# Mutating a nanobody against a Polymorphobacter monooxygenase

The target is antibiotic biosynthesis monooxygenase from Polymorphobacter.

Target sequence: MIIIIARAEVDPEALEIVEAAMAKMMRATWEEPGCISYSMAVEDRERGIISVVERWEDEAAIKRHFAMPHMAIFNAAVAGHGRSMDAKMYDAANERALPA

Starting nanobody, numbered sequentially along the chain: QVKLQESGGGLVQPGESLTLSCAVSVRSFWLYPLGWYRQAPGKQREMVASINSEDNTKYLDSVKGRFTVSRDNTKNTVKLQMNSLKPEDTAIYYCNAELRYPFSEEDYWGQGTQVTVSS

Co-folded model of the target and the binder:
């Protein structure tokens, strides 16, 4: 399993446009083969902070995701509103529940 | 901080072949769409070939069937095989990488390599 954790800063004035685009992007991404989960959410509205967490079965699923048409549509919809982005990819194994 | 360095250009006769190579400075470059562009004297830069994260390729119509783009993820290189070269193919050839993440779009370019096909 692969986990991507990302954080973006966008123009706060564009959050309504960005949130609408994020909703469409998430709905399309949830239908992709190998997408375990995919979440984009506003963390801080005043600063325009977006938190992103993704879980993918393998690298092949991520390669398909980067090539999907809805990726290009999303990037076009939010173009010019991004200020910064940090994204990290992790190999993850040995999933377990939180202690009870 | 992505650095691209082209090599393999030179002077050739019509009908000959060349292989261009582009070294990419980052190990995880396989996520990036990669392309080759060319610019002839007095003309605008044009896309010649591209390859995406799944190795799907696109070509300029005038080079289809003659040029092949490929990548080697173990060597962090992208190659352009150019067969049946014509004088019209004379140009500086540039390697390009597009980093396309949500909320971010960055373009990286190499310095170029000259290809000259004698007339």
């Amino acid at each position: 399993m692969i986990i991507i954790i990302a954080r973006a800063e966008v123009d706060p004035e564009a959050l309504e446009i960005v949130e609408a685009a994020m909703a469409k992007m998430m709905r399309a991404t949830w239908e992709e083969p190998g997408c375990i989960s995919y979440s984009m959410a506003v963390e801080d509205r005043e600063r325009g902070i977006i938190s992103v967490v993704e879980r993918w079965e393998d690298e092949a699923a991520i390669k398909r995701h980067f090539a999907m048409p809805h990726m290009a549509i999303f990037n076009a919809a939010v173009a010019g509103h991004g200020r910064s982005m940090d994204a990290k990819m992790y190999d993850a194994a040995n999933e377990r529940a939180l202690p009870a | 901080q992505v650095k691209l360095q082209e090599s393999g250009g030179g002077l050739v006769q019509p009908g000959e072949s060349l292989t261009l190579s582009c070294a990419v400075s980052v190990r995880s470059f396989w996520l990036y769409p990669l392309g080759w562009y060319r610019q002839a004297p007095g003309k605008q830069r044009e896309m010649v070939a591209s390859i995406n994260s799944e190795d799907n390729t696109k070509y300029l119509d005038s080079v289809k069937g003659r040029f092949t783009v490929s990548r080697d993820n173990t060597k962090n290189t992208v190659k352009l095989q150019m067969n049946s070269l014509k004088p019209e193919d004379t140009a500086i050839y540039y390697c390009n990488a597009e980093l396309r993440y949500p909320f971010s779009e960055e373009d990286y370019w190499g310095q170029g390599t000259q290809v000259t096909v004698s007339s």

All structures and binding outcomes here are computed predictions, and none is a measurement.

## Step 1: L31I

With L31I, the binder is predicted to hold the target just as firmly. Its Leu31, in CDR1, rests against the target's Phe66. Isoleucine keeps that contact and also reaches the target's Met89. Both side chains are hydrophobic and equal in size, which may explain the tie. The starting design remains the incumbent, the best design so far, on which each step builds.

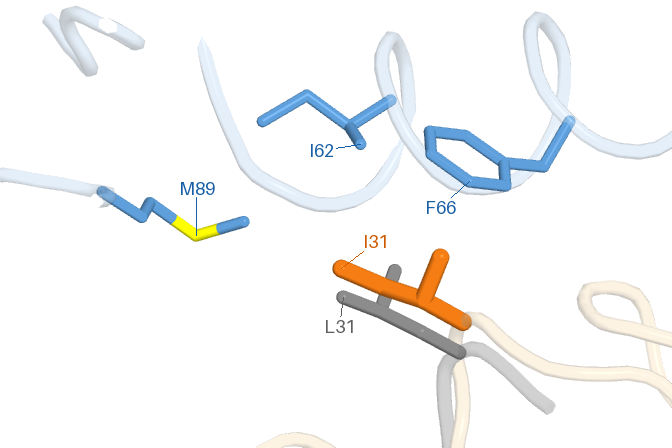
L31I near the target's Ile62, Phe66 and Met89, with the old side chain gray, the new one orange and target residues blue. The close-ups each come from a single predicted structure, whose polar contacts are dashed; the description keeps to bonds found in a majority of the models.

## Step 2: L31V

When you put L31V into the binder, predicted affinity falls. The variant has no reliable pose, so its contacts are unknown. Valine is a carbon shorter than leucine or isoleucine and may not reach the target's Phe66 as well. Leu31 stays.

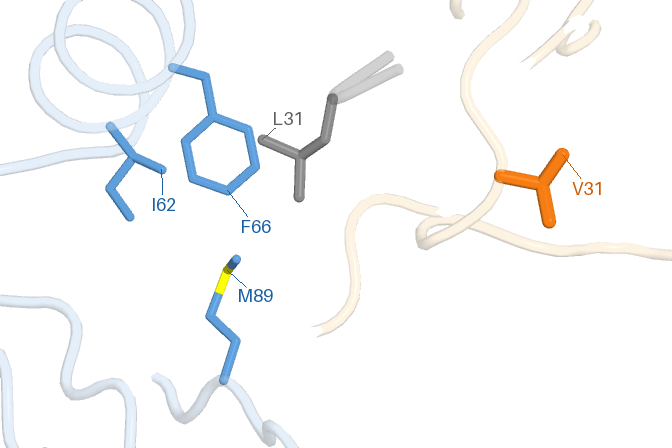
L31V laid onto the earlier design's pose, near the target's Ile62, Phe66 and Met89.

## Step 3: F103T

Swapped into the incumbent, F103T impairs modelled binding and leaves the pose uncertain. The binder's Phe103, in CDR3, sits among the target's Ala8, Val10, Val18, Met22, Ile50, Phe74 and Val78, a hydrophobic pocket formed by strands and helices. Small, polar threonine would probably leave much of it empty, so Phe103 is retained.

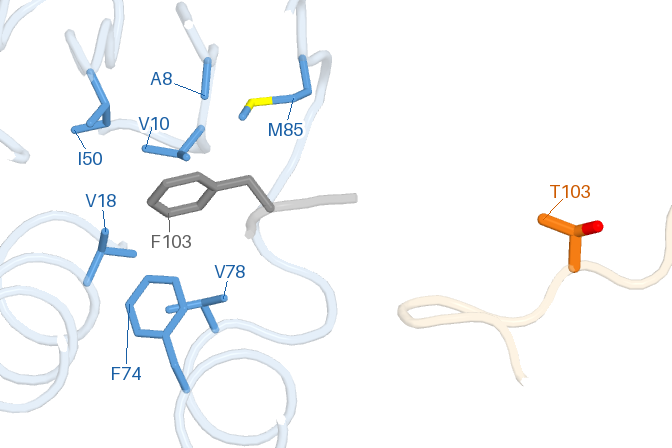
F103T laid onto the earlier pose, with target residues including Ala8, Val10, Val18, Ile50, Phe74 and Val78.

## Step 4: S53G + Y101N + F103Y + S104T

As a variant of the incumbent, S53G + Y101N + F103Y + S104T is a weaker predicted binder, with no dependable placement on the target. In the incumbent, CDR2's Ser53 hydrogen-bonds to the backbone of the target's Lys63, while CDR3's Tyr101 and Ser104 touch the target's Phe66 and Met85, respectively.

Glycine removes the hydroxyl at 53, asparagine removes the ring at 101, tyrosine brings a polar group to the hydrophobic pocket, and threonine adds bulk at 104. Any of these could contribute, and none is kept.

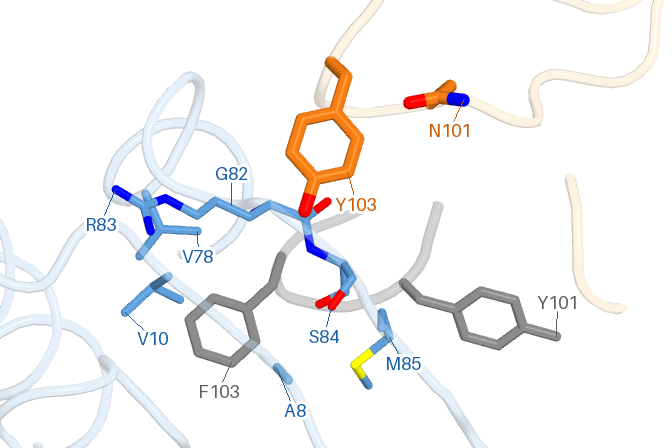
F103Y and Y101N laid onto the earlier pose, with target residues including Ala8, Val10, Val78 and Met85.

## Step 5: E106K

With E106K in place, the binder is predicted to outbind the incumbent. Neither glutamate nor lysine at this CDR3 position touches the target consistently. The gains appear at the binder's Tyr101, which now hydrogen-bonds to the target's Glu54 and lies against its Ala87.

The charge reversal may resettle the loop or suit a target that is acidic overall, though the contacts do not establish either explanation. This variant becomes the incumbent.

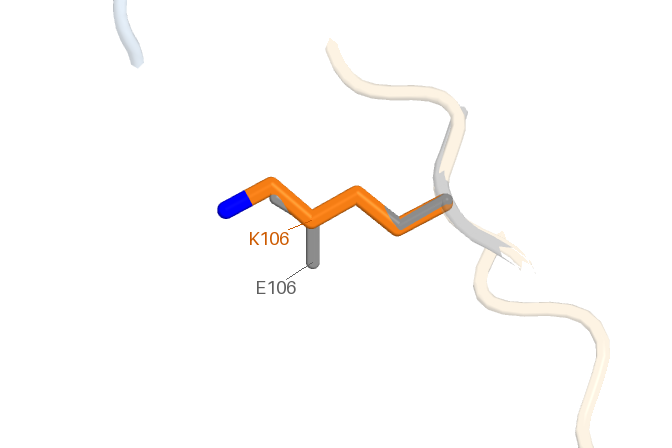
E106K, with no target residue close enough to be drawn.

## Step 6: Y101F

Once Y101F is introduced, binding is expected to decrease relative to the incumbent, and the pose is no longer clear. The binder's Tyr101 contacts the target's Phe66, Met85 and Ala87 and hydrogen-bonds to its Glu54. Phenylalanine keeps the ring but lacks the hydroxyl, suggesting that the hydrogen bond matters in this version of the loop. Tyr101 stays.

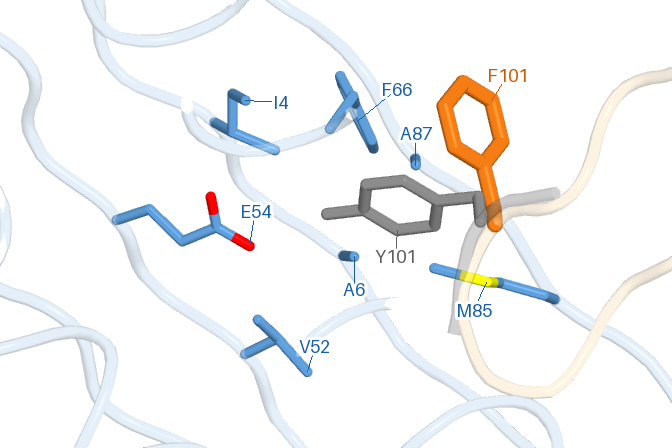
Y101F with target residues including Glu54, Phe66, Met85 and Ala87.

## Step 7: N52Y

With N52Y, the modelled binder holds the target less firmly. Asn52, in CDR2, only grazes the target's Ala67. Tyrosine packs against the target's Lys63 and Ala67 and hydrogen-bonds to the Lys63 backbone, while the binder's Tyr101 gains contact with the target's Ala6.

However, the binder's Ser53 loses both its hydrogen bond and its packing with Lys63, and its Tyr32 leaves the target's Phe66. The new ring seems to displace its neighbours, so a residue can gain contacts while the design loses ground. Asn52 stays.

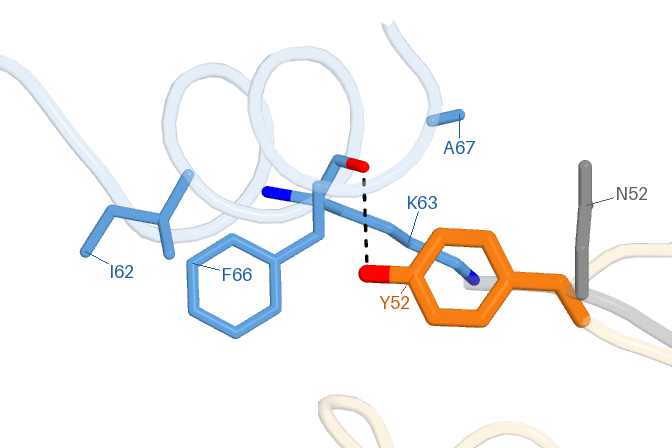
N52Y beside the target's Ile62, Lys63, Phe66 and Ala67.

## Step 8: S53F + R100P

When you put S53F + R100P into the binder, predicted affinity falls sharply and no credible pose emerges. Phenylalanine cannot supply Ser53's side-chain hydrogen bond and may crowd the target's helix at Lys63. The binder's Arg100 only brushes the target's Phe66 and Asn75, but proline could distort the CDR3 backbone. The two effects cannot be separated, and both mutations are dropped.

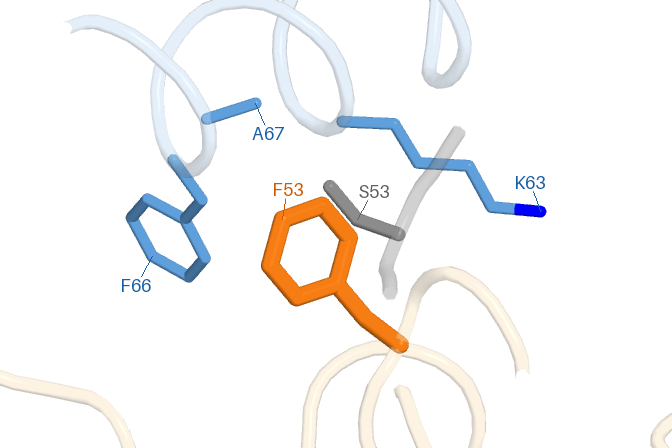
S53F beside the target's Lys63, Phe66 and Ala67.

## Step 9: L31Y + E105K

Swapped into the incumbent, L31Y + E105K severely impairs predicted binding, leaving the complex poorly defined. The binder's Leu31 fits against the target's Ile62 and Phe66, where tyrosine may be too bulky. Its Glu105, in CDR3, lies at the margin near the target's Asn75 and Ala79, and lysine reverses that charge. Either change could be responsible, and neither is carried forward.

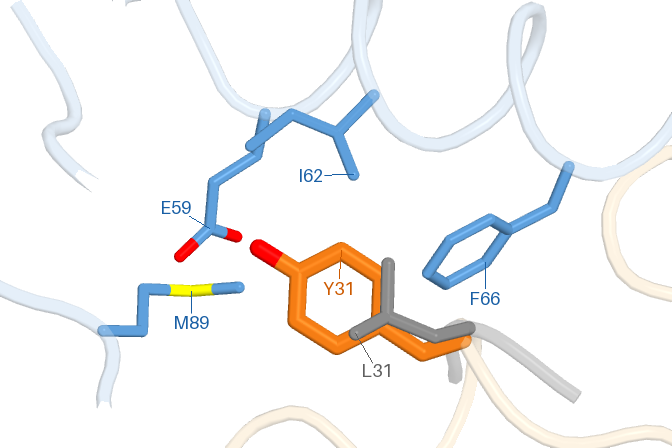
L31Y near the target's Glu59, Ile62, Phe66 and Met89.

## Step 10: L31Y + F103V

As a variant of the incumbent, L31Y + F103V is a far weaker predicted binder and cannot be placed reliably. Tyrosine again risks crowding the target's Ile62 and Phe66, while valine, although hydrophobic, would fill much less of the pocket than Phe103 does. Both designs containing Tyr31 fare badly, but neither tests it alone. The incumbent stands.

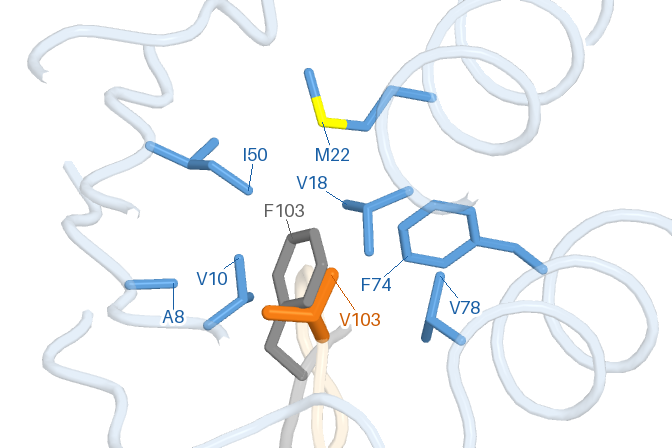
F103V among the target's Ala8, Val10, Val18, Met22, Ile50, Phe74 and Val78.

## Step 11: E54I

With E54I in place, the binder outbinds the incumbent in the prediction. The binder's own Glu54, in CDR2, lies against the target's Lys63, Arg64 and Ala67, and isoleucine keeps the same partners.

An acid might seem ideal beside two basic residues, but the glutamate shows no salt bridge. Lysine and arginine have long hydrocarbon stems, and isoleucine may cover these and the alanine without the cost of shielding a charge from water. Ile54 joins Lys106 in the incumbent.

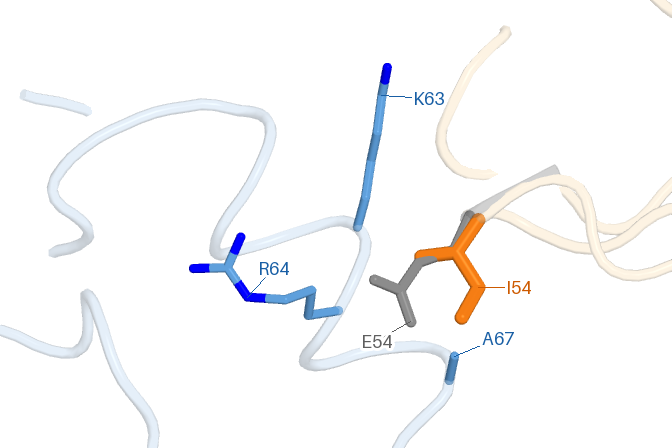
E54I against the target's Lys63, Arg64 and Ala67.

## Step 12: S53R

Once S53R is introduced, binding is expected to drop far below the incumbent's, with no trustworthy pose. Here position 53 changes alone. Serine sits close enough to bond to the backbone of the target's Lys63, whereas arginine probably needs too much room and brings positive charge to an already basic patch. Ser53 stays.

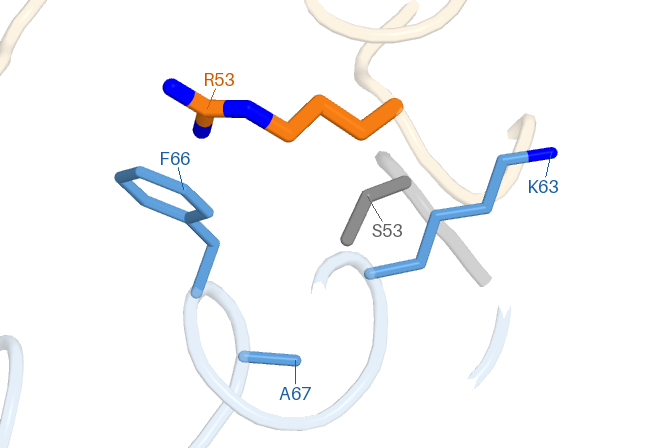
S53R beside the target's Lys63, Phe66 and Ala67.

## Step 13: S53N + R100G + Y101D + E105M

With S53N + R100G + Y101D + E105M, the binder is predicted to hold the target much less firmly, and its position is unresolved. Asparagine alters the reach of the group that bonds to the target's Lys63. Glycine may loosen CDR3 where Arg100 now makes a backbone hydrogen bond to the target's Asn75, and methionine replaces a glutamate that scarcely meets that residue.

Aspartate at 101 removes a ring from the target's Phe66, Met85 and Ala87 and could repel its Glu54. No single cause can be assigned, and the set is discarded.

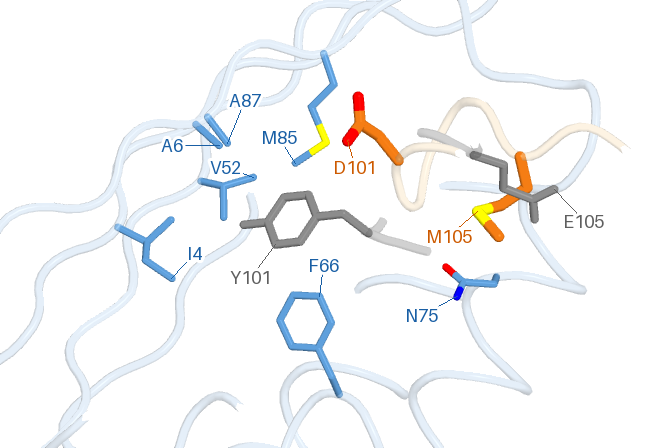
Y101D and E105M with target residues including Phe66, Asn75, Met85 and Ala87.

## Step 14: S28R + S53Y

When you put S28R + S53Y into the binder, computed affinity falls steeply. In CDR1, Ser28 hardly reaches the target's Met89, while arginine packs against it and forms a salt bridge with the target's Asp91.

Tyr53, however, trades serine's hydrogen bond and packing at the target's Lys63 for contact with its Phe66. The binder's Leu31 also loses the target's Ile62, and Ile54 loses the target's Arg64. The ring plausibly pushes the binder off this helix, although neither mutation is tested alone. Both are dropped.

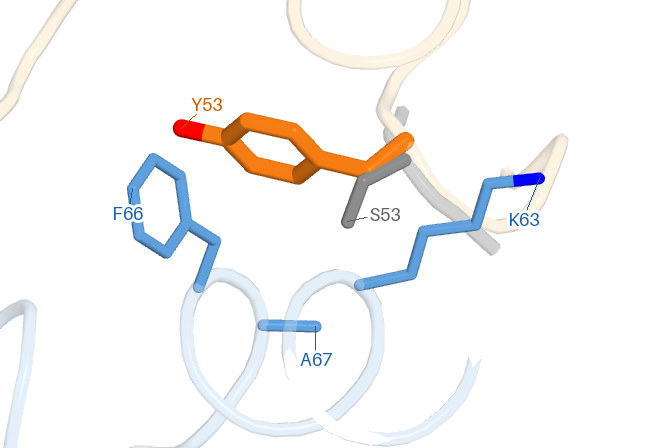
S53Y beside the target's Lys63, Phe66 and Ala67.

## Step 15: I54H

Swapped into the incumbent, I54H greatly impairs modelled binding, and no convincing pose remains. Histidine's flat, polar ring may fit the target's Lys63, Arg64 and Ala67 less well than either compact isoleucine or flexible glutamate. Ile54 is retained.

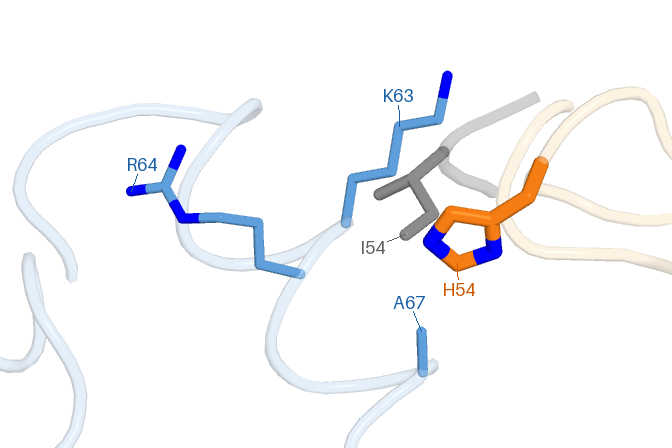
I54H near the target's Lys63, Arg64 and Ala67.

## Step 16: Y101F + F103L

As a variant of the incumbent, Y101F + F103L is predicted to be a much weaker binder. Phe101 keeps contact with the target's Phe66, Met85 and Ala87 but gives up the hydrogen bond to its Glu54. Leu103 still occupies the pocket, yet no longer reaches the target's Val18, Met22 or Met85.

The binder's Pro102 also loses the target's Met71, and a new hydrogen bond from its Glu105 to the target's Gly80 backbone does not compensate. An underfilled pocket probably adds to the cost of losing the hydroxyl. Neither mutation is kept.

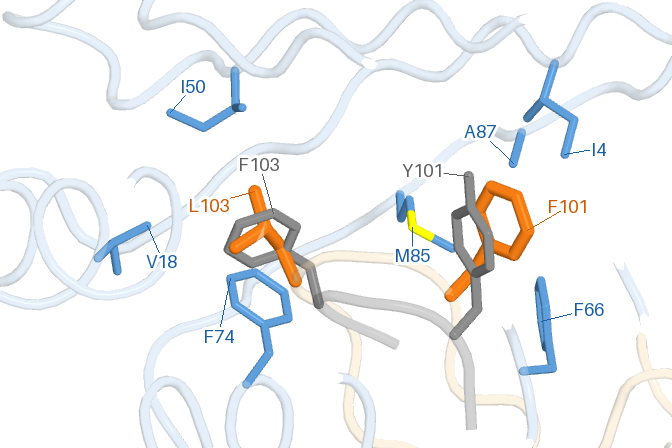
F103L and Y101F with the target's Ile4, Val18, Ile50, Phe66, Phe74, Met85 and Ala87.

## Step 17: S53T + E105Y

With S53T + E105Y in place, the binder is expected to outbind the incumbent. Threonine preserves serine's packing and hydrogen bond at the target's Lys63, adding only a methyl group. Tyr105 makes no lasting contact, where glutamate grazed the target's Asn75. Elsewhere, the binder's Tyr101 gains packing against the target's Glu54.

These small changes do not reveal which mutation helps, but they suggest that position 53 accepts a slightly larger side chain that retains a nearby hydroxyl. Both mutations enter the incumbent.

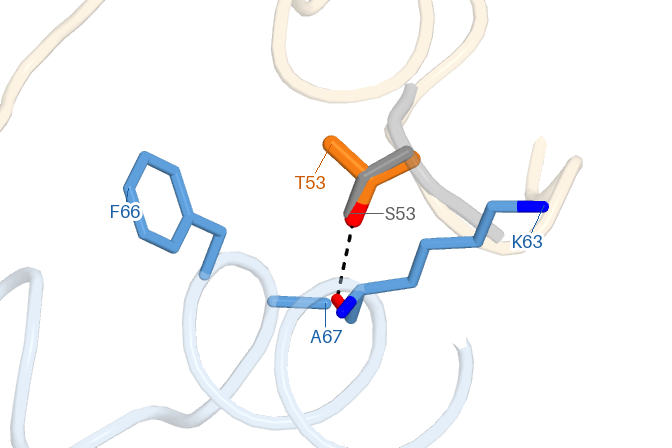
S53T beside the target's Lys63, Phe66 and Ala67.

## Step 18: S28D + L99F + Y101F + Y105E

Once S28D + L99F + Y101F + Y105E is introduced, binding is expected to increase relative to the incumbent. Phe101 loses tyrosine's hydrogen bond and packing with the target's Glu54, but keeps the target's Phe66, Met85 and Ala87 and adds its Ile4 and Ala6. The restored Glu105 rests against the target's Asn75, although the binder's Arg100 loses its backbone hydrogen bond there.

Asp28 just brushes the target's Met89, where serine had no stable contact. In CDR3, Phe99 touches the target's Phe66 more lightly than leucine did.

Y101F alone lowered predicted affinity in step 6, so its effect may depend on its surroundings. Perhaps the other changes let the ring settle further onto the target's hydrophobic strands, but no single mutation can take the credit. All four are kept.

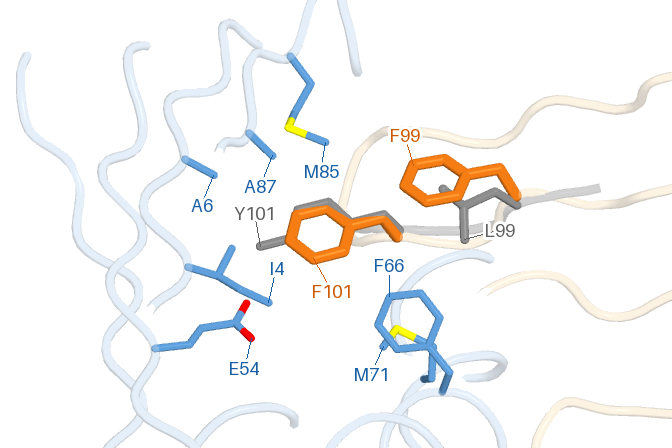
Y101F and L99F with the target's Ile4, Ala6, Glu54, Phe66, Met71, Met85 and Ala87.

## The final design

The best design overall comes from step 18 and differs from the start by S28D + S53T + E54I + L99F + Y101F + E106K. It is predicted to bind far better than the starting nanobody, with a confidently modelled interface.

Final sequence: QVKLQESGGGLVQPGESLTLSCAVSVRDFWLYPLGWYRQAPGKQREMVASINTIDNTKYLDSVKGRFTVSRDNTKNTVKLQMNSLKPEDTAIYYCNAEFRFPFSEKDYWGQGTQVTVSS

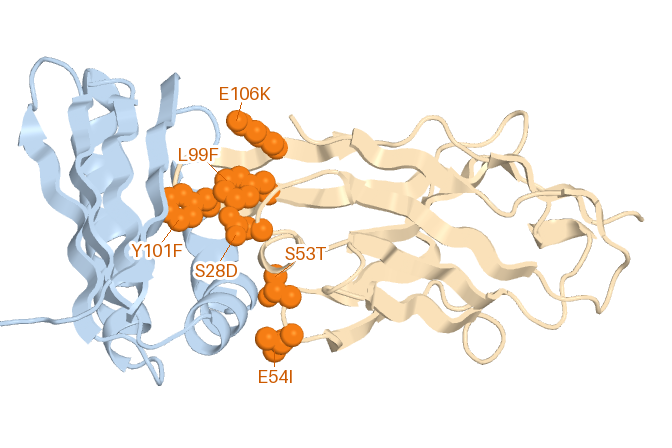
The final complex, with the target pale blue, the binder pale orange and side chains that differ from the start shown as orange spheres.

## What this target wants from a binder

The predictions favor a CDR3 that fills the target's hydrophobic pocket with Phe103, reaching from Ala8 and Val10 to Met22, Met40, Phe74 and Val78. Every design with a smaller or more polar residue there fares worse. Alongside it, the binder's Pro102 covers the target's Met71 and Phe74, and Ser104 meets the target's Met85. Position 101 favors an aromatic ring over the target's Phe66, Met85 and Ala87: tyrosine bonded to the target's Glu54 in the earlier designs, or phenylalanine together with the final set of mutations.

On the target's helix around Lys63, the predictions favor a small hydroxyl-bearing residue at binder position 53, serine or threonine, and isoleucine at 54. In CDR1, leucine or isoleucine at 31 suits the target's Phe66, while Trp30, never varied, covers the target's Glu59, Ile62, Lys63 and Met89. Lysine is favored over glutamate at binder position 106 despite making no steady contact.

The predictions argue against bulky side chains at binder positions 52 and 53, histidine at 54 and valine at 31, and they cast doubt on tyrosine at 31. New contacts, even a salt bridge, offer little when they come at the expense of the fit against the helix or the filling of the pocket.